User: A phenylalanine in a surface loop, with two aspartates and a glutamate elsewhere in the site, marks this face of methylamine utilization protein from Rhodospirillales. How does a nanobody meet it?

Target: MRKAIALLTMGLITVGSTVWACSIVVEQRNRSFLQKEISIKIGDKVIFVNSDDYGHNVYSETDGSSFDIGLQEPGERLSVVFDTPGTVEVKCRIHPRMQLTVEVVE

Starting nanobody: QVQLVESGGGSVQAGGSLRLSCAASGKTLSNYVVGWFRQAPGKEREGVAALSIFNGKTYYADSVKGRFTVSLDNAKNTVYLQMNSLKPEDTALYYCAAVRATAGAVLNPRDYSYWGQGTQVTVSA

Backbone model:
């Protein structure tokens, strides 16, 4: 069962610096990330969805933001939190032409 | 999914040592980042140490560098935190956490998906 309801009861005040995590979906299809560039806030999650019938991967070697989710099976949805401001270059180890730029802003 | 169970907490005098264990079940942690976190009463949960299993890198908070060591036993699917030269300031509830991947500060608790229930460490003066 979902437990996210408690986060919504904190109330949103446009004046305060109330940060809450948002999710952005990036689909991988035809050996491509469907977006070429996205802009997100610190602490947002990117949900990577493999919509091909073969394996993918999501990784980065950007200093301070390196990660590697390993093998991503067909249909798999995997979240990565981006918690360092800056530009993160995201790639696939299996398909070298796949690139996504993630701009993480304050 | 991944279940994490901490053990090895207890009471020790300042200058002593403890080894915490984080046993994982459900999945092998081969591409996970495993972190140790602690929370003292009235304080925010803070990162202590982490191990990125996919590349073997270790990370430490400045306050514990040189005193704490994180390690992995693959056969037992268990991550350890060796805590040496303990200080009263190290007194806290210690948590093990895991995440498939994180693109940022490895010691940030908000990045982690799976959490253990915690084990108490008390260091007397």
């Amino acid at each position: 069962m979902r437990k996210a309801i408690a986060l919504l009861t904190m109330g949103l005040i446009t004046v305060g610096s109330t940060v809450w995590a948002c999710s952005i979906v990036v689909e991988q299809r035809n050996r491509s990330f469907l977006q070429k560039e996205i802009s997100i806030k610190i602490g947002d999650k990117v949900i990577f969805v493999n919509s091909d019938d073969y394996g993918h991967n999501v990784y980065s070697e950007t200093d301070g933001s390196s990660f590697d989710i390993g093998l991503q099976e067909p249909g798999e949805r995997l979240s990565v939190v981006f918690d360092t401001p800056g530009t993160v270059e995201v790639k696939c180890r299996i398909h070298p032409r796949m690139q996504l730029t993630v701009e993480v802003v304050e | 999914q991944v279940q994490l169970v901490e053990s090895g907490g207890g009471s020790v005098q300042a200058g002593g040592s403890l080894r915490l264990s984080c046993a994982a079940s459900g999945k092998t942690l081969s591409n996970y980042v495993v972190g140790w976190f602690r929370q003292a009463p009235g304080k925010e949960r803070e990162g202590v140490a982490a191990l990125s299993i996919f590349n073997g890198k270790t990370y430490y908070a400045d306050s514990v560098k040189g005193r704490f060591t994180v390690s992995l036993d693959n056969a037992k699917n268990t991550v350890y935190l060796q805590m040496n030269s303990l200080k009263p300031e190290d007194t806290a509830l210690y948590y093990c956490a895991a995440v498939r991947a994180t693109a940022g500060a490895v010691l940030n608790p908000r990045d982690y998906s799976y959490w253990g229930q915690g084990t108490q460490v008390t260091v007397s003066a």

Advisor: Mainly through CDR3, which contacts that phenylalanine, the target's F67, and the strand around V81. Numbering is sequential along each chain, not by an antibody scheme. All structures are computed, and every binding outcome is judged from them rather than measured.

User: Does R100F+A103V+D111W sacrifice binding strength?

Advisor: Yes, predicted strength falls sharply, and no reliable pose emerges. In the starting CDR3, R100 forms a salt bridge with target E76, A103 nestles against target S65, F67 and F82, and D111 touches target V81. With all three changed, none can be singled out.

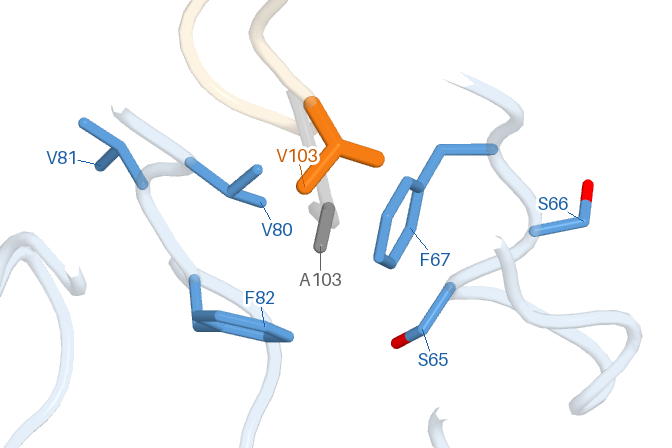
A103V near target S65, F67 and F82, with the old side chain gray, the new one orange and target residues blue. Throughout, dashed lines are the polar contacts of just the one model drawn; only those that persist from model to model count as bonds in the text.

User: True or false: with S52Q+V106S+N108Q, the binder no longer binds as well as the baseline.

Advisor: False; it is predicted to bind about as well. Q52 in CDR2 grazes target S66 and F67, position 106 stays out of contact, and Q108 loses the hydrogen bond to target D83. Gains and losses elsewhere may cancel. The starting design remains the baseline.

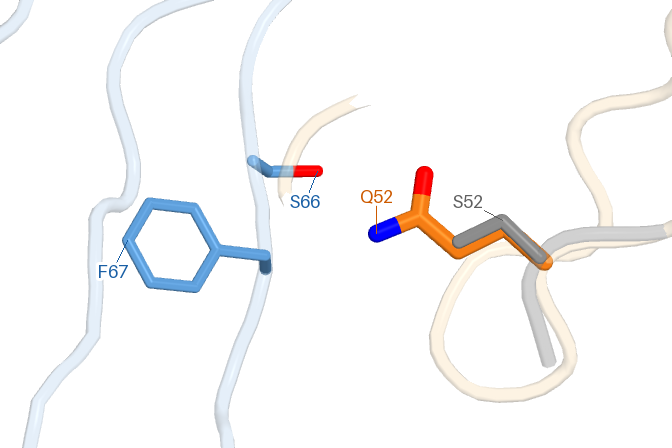
S52Q near target S66 and F67, with the old binder laid onto the new pose.

User: Can I order N31T+A105R+N108I without worrying about losing binding?

Advisor: Yes, predicted binding improves, and this becomes the baseline. In CDR3, A105 only brushed target T84, whereas R105 forms a salt bridge with target D83. I108 gives up a hydrogen bond to that aspartate, and T31 in CDR1 rests more lightly on target I69 and G70. The charge pair plausibly helps, but it is not isolated.

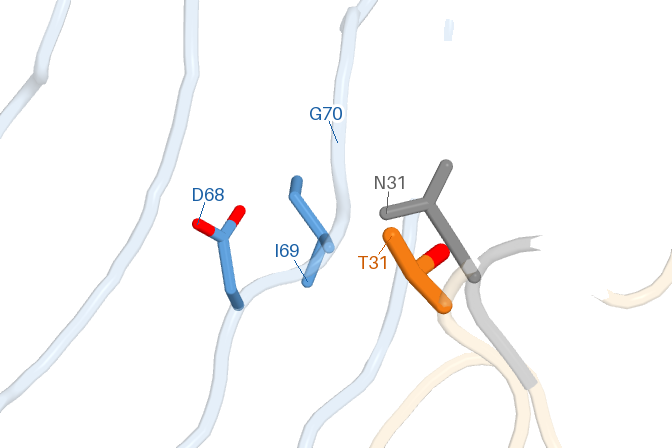
N31T beside target D68, I69 and G70.

User: Would you expect R100Y to loosen this binder's hold?

Advisor: Yes, the modelled hold loosens greatly, leaving no dependable pose. Arginine hydrogen-bonds to the backbone of target I69 and L71, lies against L78 and pairs with E76. Tyrosine has neither its charge nor its multiple donors, which probably matters.

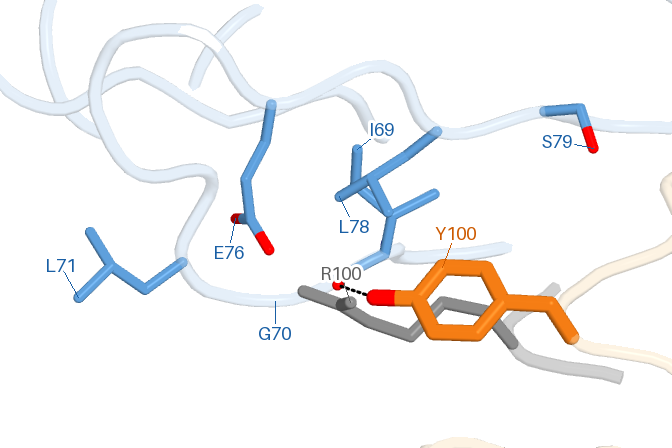
R100Y among target I69, L71, E76 and L78.

User: Does A103L sacrifice binding strength?

Advisor: Yes, heavily, and the prediction finds no settled pose. The binder's alanine tucks against target S65, F67 and F82 while its backbone pairs with V81 and D83. Leucine likely needs more room than that arrangement allows.

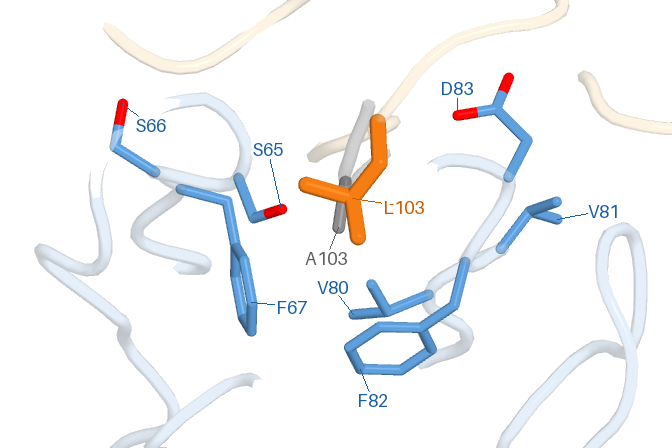
A103L near target S65, F67, V81 and F82.

User: True or false: with R100E, the binder no longer binds as well as the baseline.

Advisor: True, predicted binding is far weaker, with no trustworthy pose. Glutamate would face target E76 with a like charge and cannot donate arginine's hydrogen bonds to the target backbone.

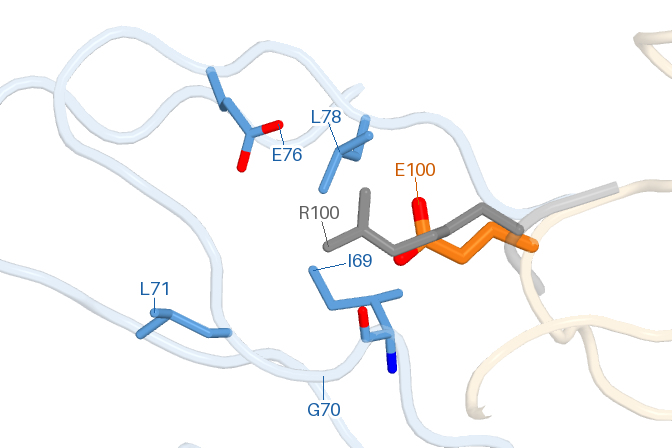
R100E near target I69, L71 and E76, with the variant laid onto the earlier design's pose.

User: Can I order A103S without worrying about losing binding?

Advisor: No, predicted binding drops steeply and the pose becomes uncertain. Serine adds only a hydroxyl, so the space beside target F67 and F82 may reject polarity as well as bulk.

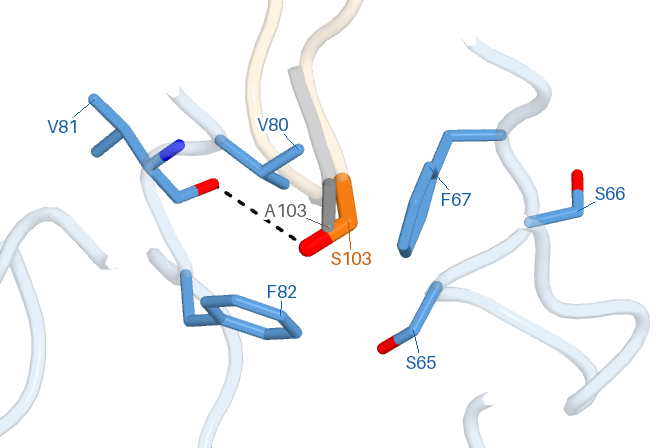
A103S near target S65, F67 and F82.

User: Would you expect A101N+A103F+D111Y to loosen the hold?

Advisor: Yes, drastically in the model, which gives no credible pose. In CDR3, A101 had lain against target F67 and I69, and D111 against V81. A ring in A103's snug spot is a likely problem, though the three effects cannot be separated here.

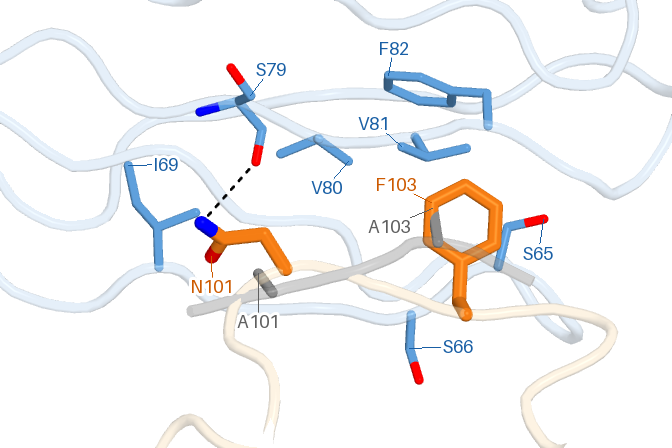
A103F and A101N near target S65, I69, V81 and F82.

User: Does A103N sacrifice binding strength?

Advisor: Yes, the predicted loss is large, again without a reliable pose. Asparagine is both larger and more polar than alanine, seemingly a poor match for the target's two phenylalanines.

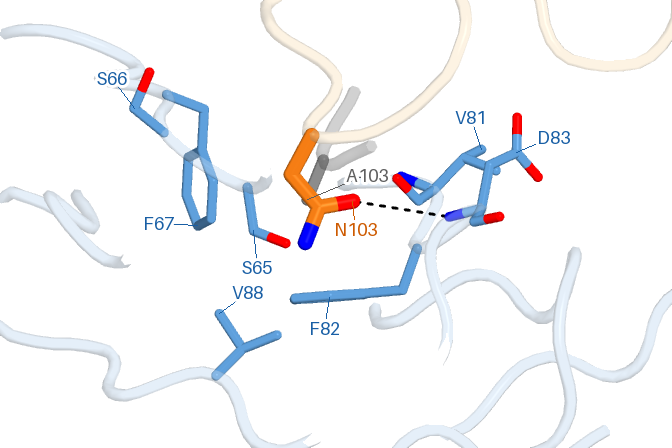
A103N near target S65, F67 and F82.

User: True or false: with D111Y, the binder no longer binds as well as the baseline.

Advisor: False; it is predicted to bind far better and becomes the baseline. The binder's aspartate touched target V81 but sat near D83, another negative charge. Tyrosine lies against both and hydrogen-bonds to D83, apparently turning repulsion into attraction, although binder R110 loses a hydrogen bond to target G43. The earlier triple containing D111Y therefore probably suffered from its other mutations.

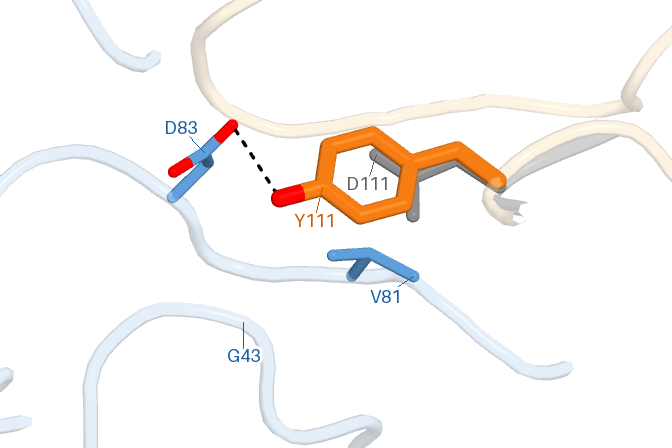
D111Y with target G43, V81 and D83.

User: Can I order S52K without worrying about losing binding?

Advisor: Yes, binding should improve according to the prediction, and K52 joins the baseline. Serine made no lasting contact, while the longer lysine reaches the backbone of target S66 with a hydrogen bond. CDR3 also adjusts: G104 gains a backbone bond to target V81 as A103 loses its bond to D83.

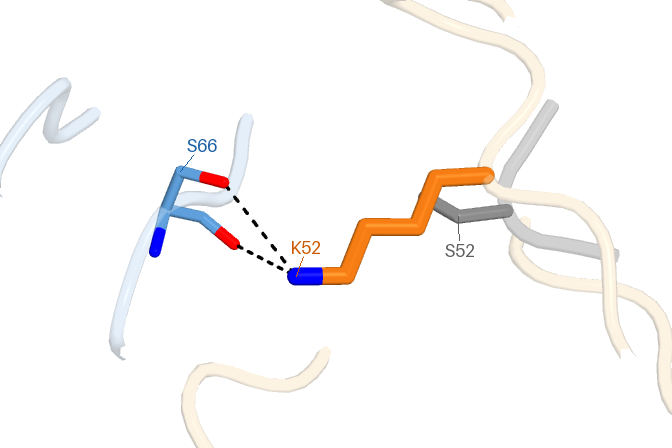
S52K beside target S66.

User: Would you expect A101M to loosen the hold?

Advisor: Yes, the predicted hold is far looser, and no convincing pose remains. Alanine fits against target F67 and I69. Methionine is also nonpolar, so its length is the likely obstacle.

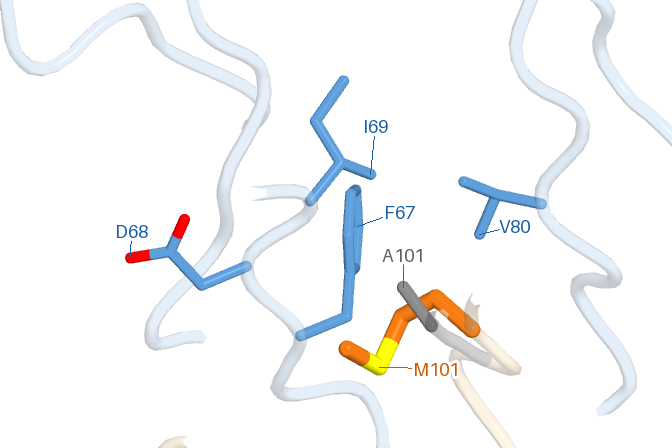
A101M near target F67, D68 and I69.

User: Does T31K sacrifice binding strength?

Advisor: Yes, predicted strength declines, so threonine stays. Both side chains rest on target G70, and the contacts do not explain the difference.

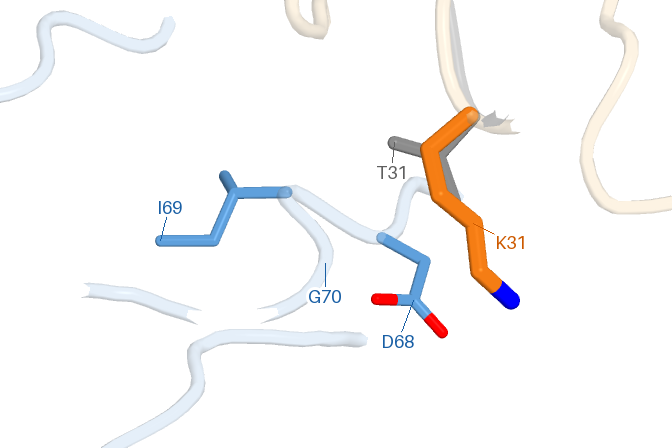
T31K beside target D68, I69 and G70.

User: True or false: with T102N+G104H+Y111S, the binder no longer binds as well as the baseline.

Advisor: True, it is predicted to bind far less well, with no well-defined pose. In CDR3, T102 only skimmed the target, G104 paired with the backbone of target V81, and Y111 covered V81 and D83. Histidine might crowd that pairing and serine might fall short of D83, but neither is tested alone.

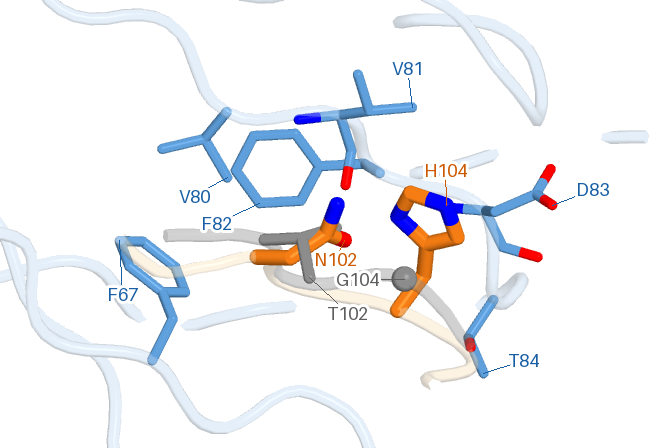
G104H and T102N near target F67, V80, V81 and D83.

User: Can I order T31N+K52Q+Y111T without worrying about losing binding?

Advisor: No, predicted binding drops a long way. N31 grazes the target loop and Q52 keeps the bond to target S66. T111 still touches target V81 but loses D83. Binder G104 and R105 also lose contacts, despite gains that include a salt bridge from binder R110 to D83. Blame cannot be assigned to one mutation.

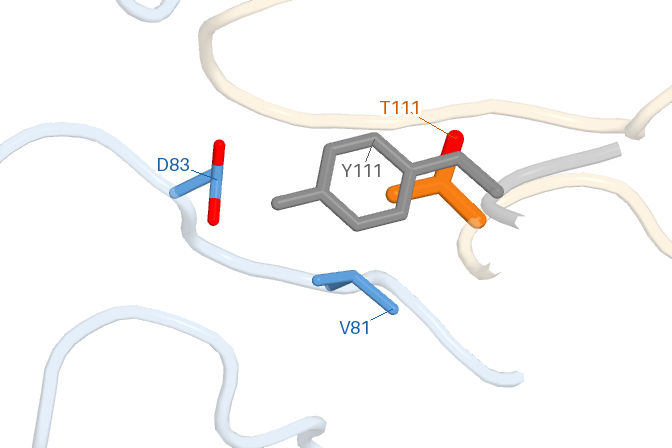
Y111T beside target V81 and D83.

User: Would you expect Y111N to loosen the hold?

Advisor: No, the modelled hold is about unchanged, and the baseline keeps tyrosine. Asparagine gives up the packing against target V81 and D83 but retains a hydrogen bond to D83. This suggests that a neutral partner for that aspartate matters more than the ring.

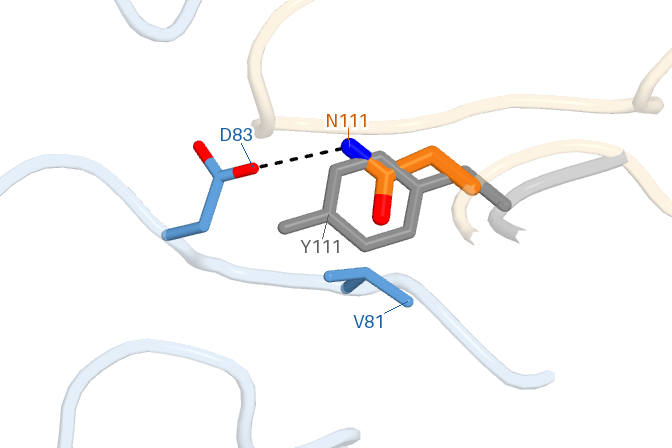
Y111N beside target V81 and D83.

User: Does A103T sacrifice binding strength?

Advisor: Yes, the predicted loss is large. Threonine keeps the contacts with target S65, F67 and F82 and even adds hydrogen bonds to the backbone of V81 and D83. However, binder G104 loses its backbone bond to V81, so the extra bulk may disturb the loop's fit.

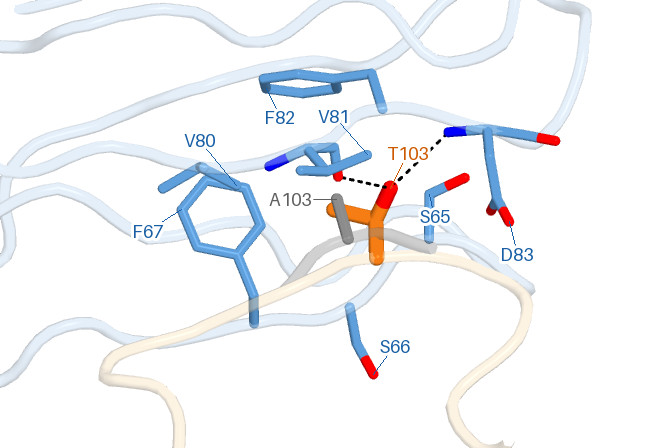
A103T among target S65, F67, V81, F82 and D83.

User: Which design comes out best, and what does this target want?

Advisor: The best carries N31T+S52K+A105R+N108I+D111Y. It has a confident modelled interface and is predicted to bind far better than the start.

Final nanobody: QVQLVESGGGSVQAGGSLRLSCAASGKTLSTYVVGWFRQAPGKEREGVAALKIFNGKTYYADSVKGRFTVSLDNAKNTVYLQMNSLKPEDTALYYCAAVRATAGRVLIPRYYSYWGQGTQVTVSA

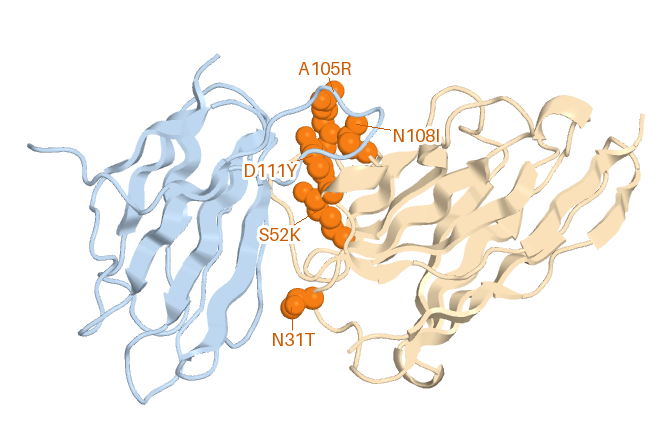
The whole final complex, with the target pale blue, the binder pale orange and side chains that differ from the start as orange spheres.

The predictions favor a CDR3 anchored by R100, which engages target E76 and the backbone of I69 and L71. They favor alanine at binder positions 101 and 103, against the target's nonpolar F67, I69 and F82, with A103 and G104 pairing along the backbone of V81. Target D83 is best met by a neutral hydrogen-bond donor at 111, tyrosine or asparagine, with R105 as a plausible charge partner. Outside CDR3, K52 reaches target S66, F54 lies against S66, F67 and D68, and threonine fares better than lysine at 31.

They argue against replacing R100, enlarging either alanine, adding even a hydroxyl at 103, or placing a negative charge beside target E76 or D83.